# Designing a minibinder for a HEPN AbiU2-like domain-containing protein from Hyphomicrobiales

Target sequence: MAFLSFIYSNLSRFKRFKGLGFEAELWEDKQKEAADLIERLKNVVSIYTHETVMNDVLRGRFSDGVRWNNTWTLFNNLVSQHDVLGQKIDFSSLKRDVDSYFLFDMCMPAASAVQIAIENAKREARQKIDTEFGTPIRDAAGYGARIAKLNEITSRIEEPFTLSKSRNLARVAIDMAAVAREKLKSHFEIDLPLDQEMLDRLHAIESLYENRPVQVTDELILWADRWHH

Starting binder: NKKSIDDIIKLLKEILDILEKIRNFDDGDDDDDTEDFIDKFMSLAKKLVDVLEDLDDDDDDDFVKDLKSLLKWLSILLKHIIKKR

This is the structural model for those sequences.
């Protein structure tokens, strides 16, 4: 800005001294060309920063369990340099993209534990049905109705990464757990065992989805690093 | 100075051309070729900083400081890219 401001502030003096429109037009053309080249350089910086961070995010999915500290260190190092440049490059879109992967990795250990707990409880419910009806099954209609009630209990989140892009994945897991707990109790007299620490973590992650951009902490990094892809 | 702005434009064009070539490398490119382009970027960036320092009578010009910082940041980023390959 100061270099461009210096050029612009001297332009009227140059026109007055030369008295020739051609020379002033050539100088203006060179100033415009330099400004355009500087804007292109800023755009290249933006593209390279985005590609570098996102390549690290994607490549880190094959790394060991210290991955998110390295990724956030890289992001902070690169983004902090652009803040020195007077906030002329907006990285809020990159932050949103990185947060999406971070939130997913934080959520999936707990969401997976919910799915496993429901699957185990459904297996227990199936054993109760089999005991109730015996071998061979003599009441096929009654058996089928009990199996239909068991099949009403959702135990899987389909395509959870895709879902996480548009939905609060933690809310989905919480709601799935609540519905499964109600149905297992009412239809099969089974108490779904869910770890309270796990449920508390899902509620914390639900709040992180709602309050983006994520304020990164060492605790959140530990949560995300527990997910194995 | 008209000569100095011509030098700045020339160096910016060369820098952008090198950055475009580095960006277009694929997985089959030789690591030596990538390092050669990064070394060329570093040389061009140094020349541009030298031209800007000779042009600026006021050592505290915010534009020159900002451009130096941008070029330094690009050198760090490019070194990171080659390190990952």
């Amino acid at each position: 800005m100061a270099f461009l401001s210096f050029i612009y502030s001297n332009l009227s003096r140059f026109k007055r001294f030369k008295g020739l429109g051609f020379e002033a037009e050539l100088w203006e053309d060179k100033q415009k060309e330099a400004a355009d080249l500087i804007e292109r350089l800023k755009n290249v910086v933006s593209i390279y920063t985005h590609e570098t961070v996102m390549n690290d995010v994607l490549r880190g999915r094959f790394s060991d369990g210290v991955r998110w500290n390295n990724t956030w260190t890289l992001f902070n190092n690169l983004v902090s340099q652009h803040d020195v440049l007077g906030q002329k490059i907006d990285f809020s879109s990159l932050k949103r993209d990185v947060d999406s992967y971070f939130l997913f990795d934080m959520c999936m250990p707990a969401a997976s534990a919910v799915q496993i707990a429901i699957e185990n409880a459904k297996r227990e419910a199936r054993q109760k049905i089999d005991t109730e009806f015996g071998t061979p099954i003599r009441d096929a209609a009654g058996y089928g109705a009990r199996i239909a009630k068991l099949n009403e209990i959702t135990s899987r989140i389909e395509e959870p990464f895709t879902l996480s892009k548009s939905r609060n994945l933690a809310r989905v897991a919480i709601d799935m757990a609540a519905v499964a707990r109600e149905k297992l109790k009412s239809h099969f007299e089974i108490d779904l065992p869910l770890d309270q620490e796990m449920l508390d973590r899902l509620h914390a992650i639900e709040s992180l989805y709602e309050n983006r951009p994520v304020q990164v902490t060492d605790e959140l990094i530990l949560w995300a690093d527990r997910w194995h892809h | 100075n008209k000569k100095s702005i011509d030098d700045i434009i020339k160096l910016l064009k060369e820098i952008l051309d090198i950055l475009e070539k580095i960006r277009n490398f694929d997985d089959g490119d030789d690591d030596d070729d990538t390092e050669d382009f990064i070394d060329k970027f570093m040389s061009l960036a140094k020349k541009l900083v030298d031209v800007l320092e000779d042009l600026d009578d006021d050592d505290d010009d915010d534009f020159v400081k900002d451009l130096k910082s941008l070029l330094k940041w690009l050198s760090i980023l490019l070194k990171h890219i080659i390190k990952k390959r």

All structures and outcomes here were computed, so the verdicts reflect predictions rather than measured affinities.

## The first helix and the edge near target D56

The first step made the swaps L12Q, I22L and L67Q in the starting design, the initial baseline. Binder L12 had rested against target L37, while I22 and L67 only grazed target Y48 and L41. With these swaps, predicted engagement was severely impaired. No reliable bound arrangement emerged, so new contacts could not be read. Replacing two leucines with polar glutamines may have disrupted hydrophobic packing.

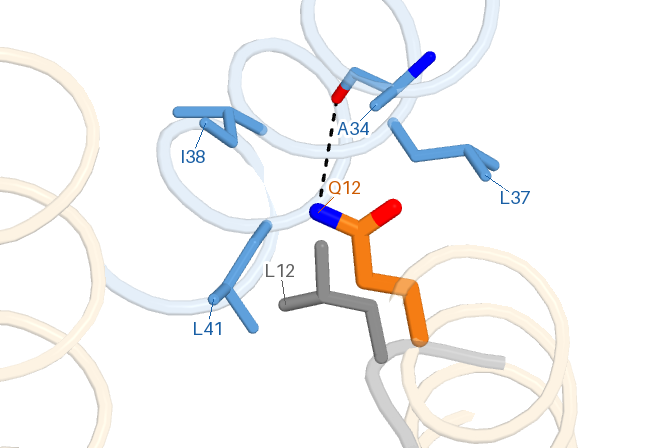
Binder L12Q near target A34, L37, I38 and L41, with the old side chain gray, the new one orange and target residues blue. The close-ups each come from a single predicted structure, whose polar contacts are dashed; the discussion ignores those that don't recur across predictions.

Next came L55K and K84E. Binder L55 had no lasting target contact, and K84 formed a salt bridge with target D56 while lying near the positive R59. This variant's predicted affinity was lower than the baseline's. E84 paired with R59 but now faced a like charge in D56, and K55 stayed off the interface. The charge reversal merely traded partners, so the contacts left the loss unexplained.

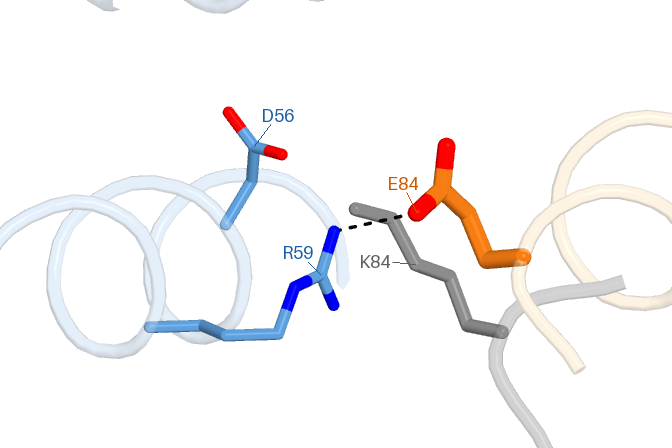
Binder K84E beside target D56 and R59.

## Along the third helix

W73M and H80I followed. Binder W73 had lain against target V45, T49, L78, Q81 and H82, hydrogen bonding to the L78 backbone, and H80 touched target T52 and L74. The prediction was that this pair strengthened binding, and it became the baseline. M73 kept V45, Q81 and H82 and added L85, while I80 retained the histidine's partners. Binder S69 gained a hydrogen bond to the target L85 backbone, and I76 reached target Q81. A slimmer, flexible methionine may have let the helix settle, though either swap could have been responsible.

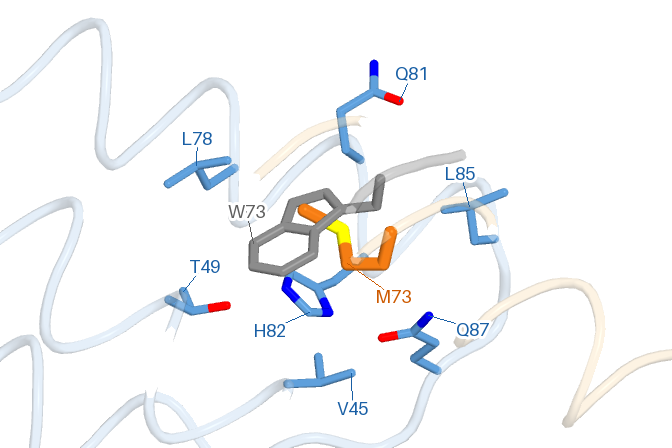
Binder W73M among target V45, T49, L78, Q81, H82 and L85.

The next step combined D60F, F63L and L77F. Binder D60 had brushed target S9 and N10, F63 met target F6 and I38, and L77 sat against target Y48, T49 and L78. The result was modelled as a looser binder than the baseline. F60 found target W27 and F77 added T52, but L63 lost F6. Binder D66 also gained a salt bridge with target K42. Added contacts evidently did not guarantee a better fit.

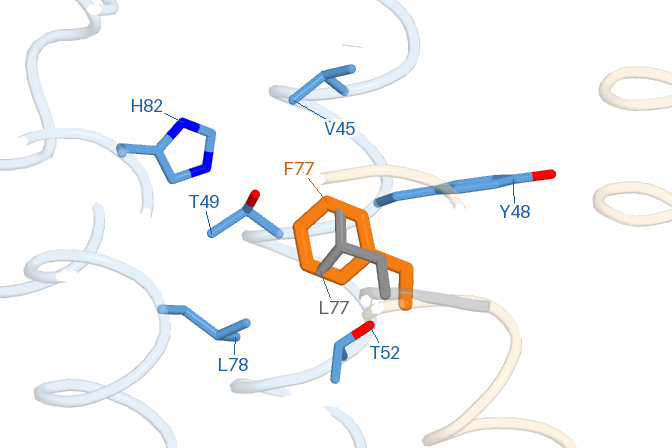
Binder L77F near target V45, Y48, T49, T52 and L78.

## Around target L37

L12E and L16M were tried together. Binder L12 had contacted target L37 and I38, and L16 lay across target L37, R40 and L41. On taking these swaps, the binder was expected to engage far less well. E12 kept only L37, M16 exchanged L37 for V44, and binder I9 lost L37 too. Pressing a carboxylate against a hydrophobic surface probably cost it hydration without offering a charged partner.

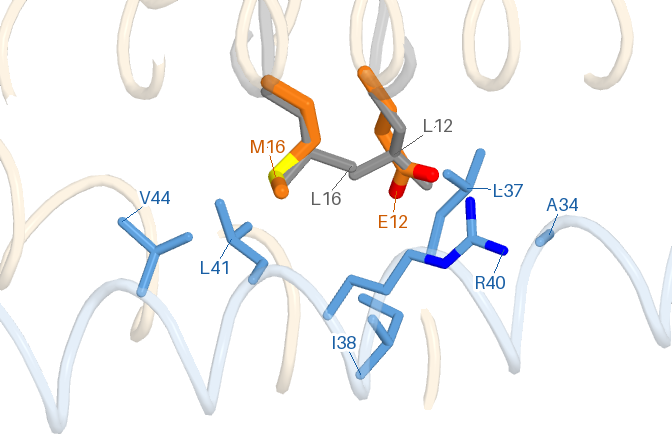
Binder L12E and L16M near target L37, I38, R40, L41 and V44.

L12F then came with K13M, replacing a binder lysine that touched target L37 and formed a salt bridge with E33. Relative to the baseline, computed affinity was much lower. F12 retained the leucine's partners, L37 and I38, while M13 kept L37 without the salt bridge. Binder I9 lost target A34, and L19 lost its packing against target Y48. The bulky ring may have displaced the helix, suggesting that position 12 needed the right size as well as hydrophobicity.

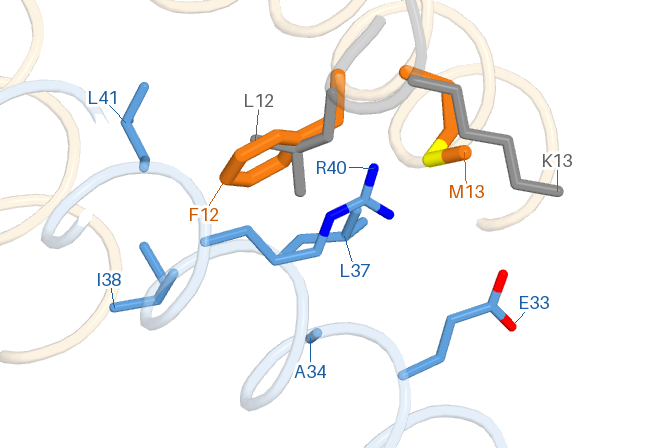
Binder L12F and K13M near target E33, A34, L37 and I38.

## Both helices and the target's hydrophobic face

Another step joined D62N, D66F and L77F. Both binder aspartates had only skimmed target A2, while L77 lay against target Y48, T49 and L78. Going by the prediction, the combination weakened binding. N62 had no stable contact, F66 spread over target F3, I38, K42, L85 and Q87, and F77 added V45 and T52. However, binder S69 and M73 lost target L85, and I76 lost Q81. The two rings may have crowded out their neighbors.

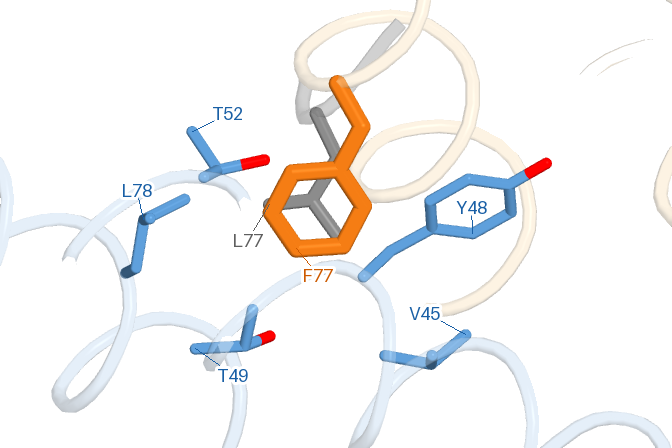
Binder L77F against target V45, Y48, T49, T52 and L78.

Under evaluation next were I9E and F63N. Binder I9 had covered target K30, E33, A34 and L37, and F63 touched target F6 and I38. The resulting binder was predicted to hold less tightly. E9 formed a salt bridge with K30 but left A34 and L37 and sat near the negative E33, while N63 hardly reached I38. One ion pair probably could not repay the lost packing.

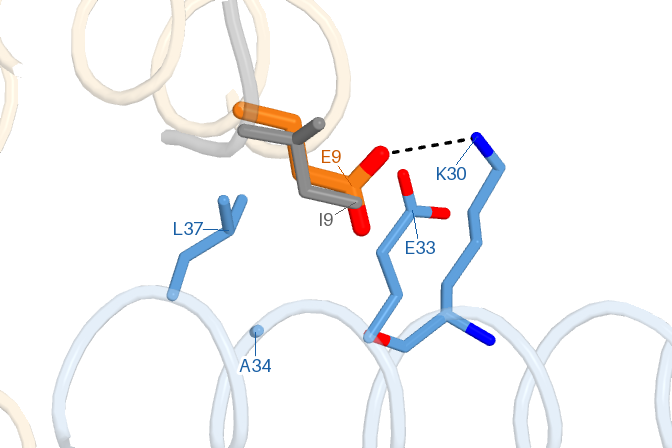
Binder I9E near target K30, E33, A34 and L37.

L19I and K84Y followed. Binder L19 had nestled against target V44 and Y48, with a backbone hydrogen bond to Y48, and K84 paired with target D56. With these swaps, modelled engagement was impaired. I19 kept the packing but not the hydrogen bond, and binder R23 lost its own bond to Y48 and its contact with target I47. Y84 gave up the salt bridge for a backbone hydrogen bond with target R59. Isoleucine branches close to the backbone, which may have disturbed the fit around Y48.

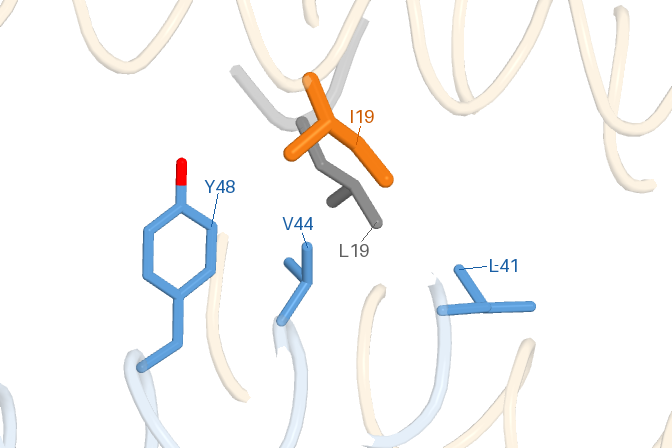
Binder L19I beside target L41, V44 and Y48.

The next variant carried D59E, in a binder loop without persistent target contact, and L77M, at the leucine touching target Y48, T49 and L78. Its predicted affinity fell below the baseline's. E59 remained uninvolved, while M77 traded L78 for V45. Binder M73 lost target V45, F63 lost F6, and S69 lost its bond to L85. Leucine's compact, forked shape seemed to suit this spot better than an unbranched chain.

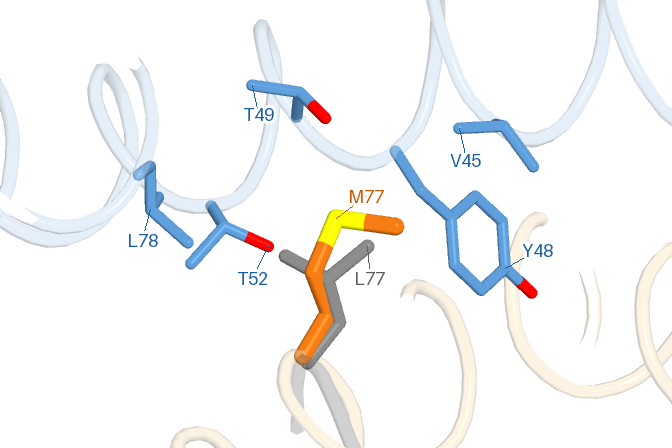
Binder L77M among target V45, Y48, T49, T52 and L78.

Then came D6E and L16E. Binder D6 had formed a salt bridge with target K30, and L16 covered target L37, R40 and L41. The computed verdict was weaker binding. E6 scarcely touched K30, and E16 paired with R40 but abandoned the leucine's packing. As at position 9, a new salt bridge appeared to be a poor substitute for hydrophobic contact.

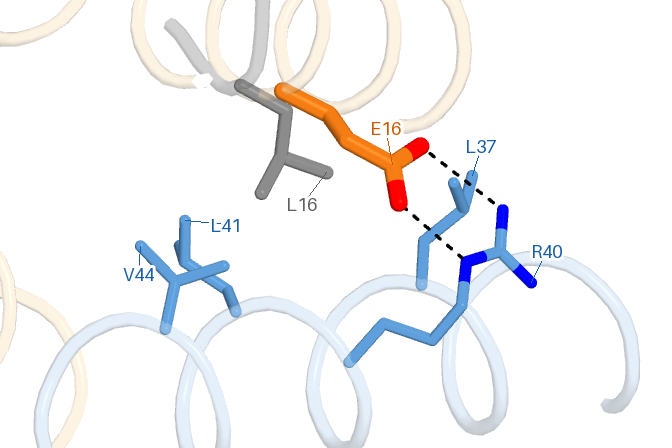
Binder L16E near target L37, R40, L41 and V44.

The following step tested I5F, F63Q and L70Y. Binder I5 had touched target W27, K30 and Q31, F63 met target F6 and I38, and L70 contacted target L41, K42, V45 and Q87. The product was modelled as a tighter binder and became the baseline. F5 added A34, Y70 added I38, and Q63 moved to target F3. Binder L71 also reached target L41, although S69 lost its bond to L85 and I76 lost Q81. Tyrosine plausibly suited this mixed hydrophobic and polar patch and took over I38 from F63, but no swap was tested alone.

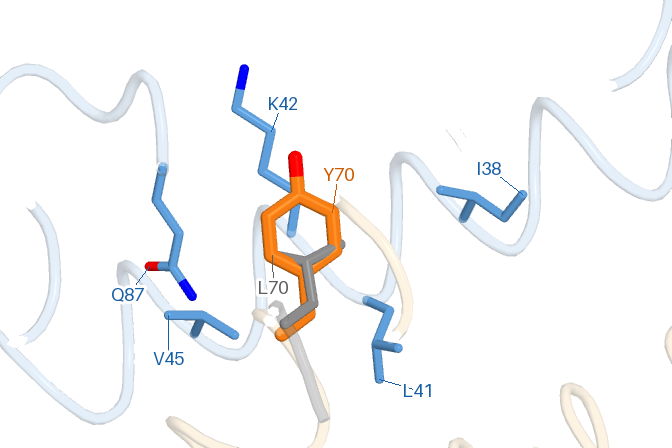
Binder L70Y among target I38, L41, K42, V45 and Q87.

## Target Y48 and the margins

L19F, L52I and L77F came next. Binder L19 had met target V44 and Y48, L52 grazed target F3, and L77 touched target Y48, T49, T52 and L78. With this trio, expected engagement was greatly impaired. F19 kept its packing and F77 added V45, while I52 lost contact. Both backbone hydrogen bonds to Y48, from binder positions 19 and 23, disappeared. Two larger rings may have overcrowded that tyrosine.

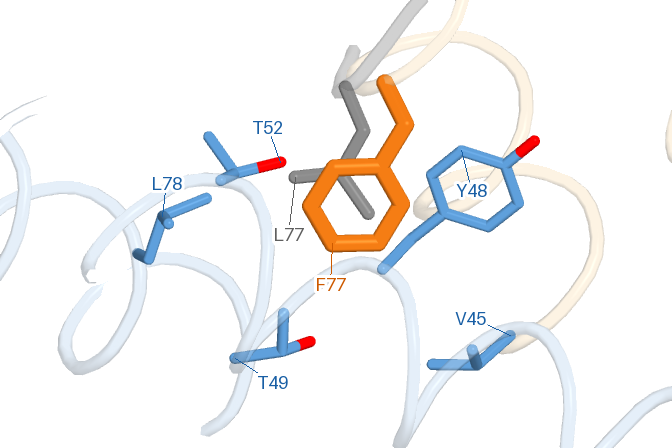
Binder L77F by target V45, Y48, T49, T52 and L78.

D59K and K84Q altered the binder's non-contacting loop residue and the lysine between target D56 and R59. Predicted affinity was similar, and the baseline stayed. K59 remained off the interface, and Q84 hydrogen bonded to the target T52 backbone. Losing the attraction to D56 may have been offset by this bond and by relief from repulsion with R59.

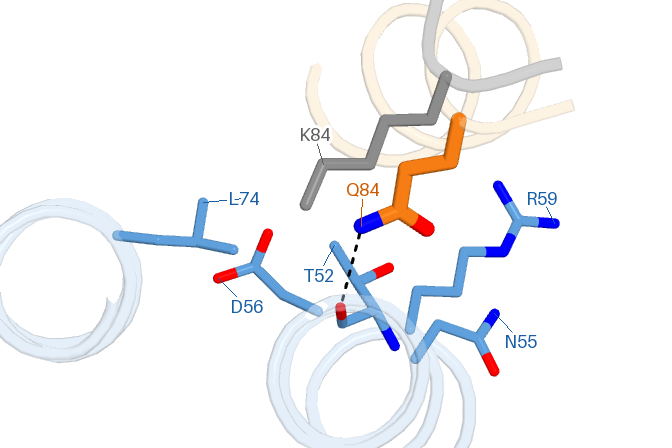
Binder K84Q near target T52, N55, D56 and R59.

F5N, D61I and I76Y were then combined. Binder F5 had covered target W27, K30, Q31 and A34, D61 touched target F3 and bonded to its backbone, and I76 brushed target Q81. The prediction left binding about unchanged, so the baseline was kept. N5 hydrogen bonded to the target L26 backbone, I61 shifted to target F22 and E23, and Y76 lay against target L78 and Q81. These contacts may have compensated for the missing ring, or F5 may have mattered little.

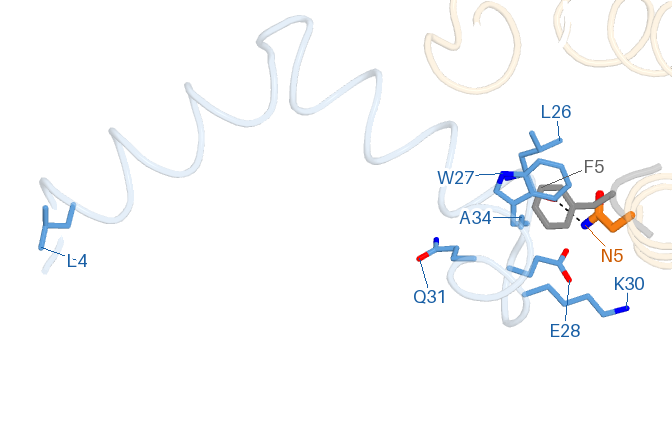
Binder F5N near target L26, W27, K30, Q31 and A34.

## What the target wanted

The best design carried I5F, F63Q, L70Y, W73M and H80I. Its interface was confidently modelled, and it was predicted to bind far better than the start.

Final binder: NKKSFDDIIKLLKEILDILEKIRNFDDGDDDDDTEDFIDKFMSLAKKLVDVLEDLDDDDDDDQVKDLKSYLKMLSILLKIIIKKR

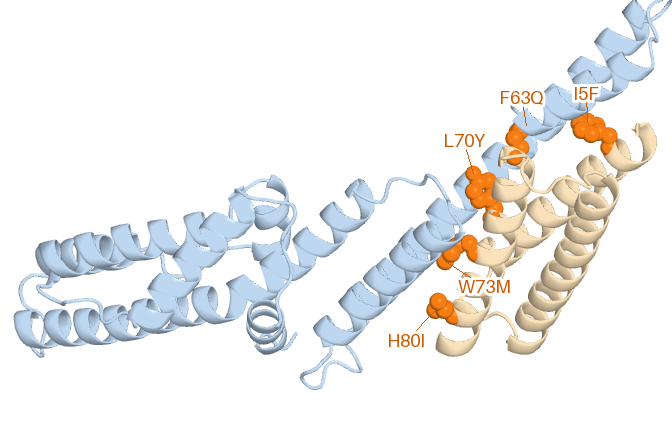
The final complex, with the target pale blue, the binder pale orange and side chains differing from the start shown as orange spheres.

Because swaps always came in groups, preferences at single positions remained inferences. On the binder's first helix, the predictions favored aliphatic I9, L12 and L16 over the target's L37 region, flanked by salt bridges from D6 and K13 to target K30 and E33. They also favored binder L19 and R23 keeping their backbone hydrogen bonds to target Y48.

On the third helix, they favored aromatic Y70 against target I38, L41 and V45, flexible M73 near target H82, and compact L77 and I80 toward target T52. Binder positions 5, 63 and 84 could accept neutral polar residues in some combinations.

The predictions argued against glutamate at binder positions 9, 12 and 16, phenylalanine at 12, 19 and 77, and even the mild swaps L19I and L77M. Close hydrophobic fit appeared to matter more than extra bulk or new salt bridges.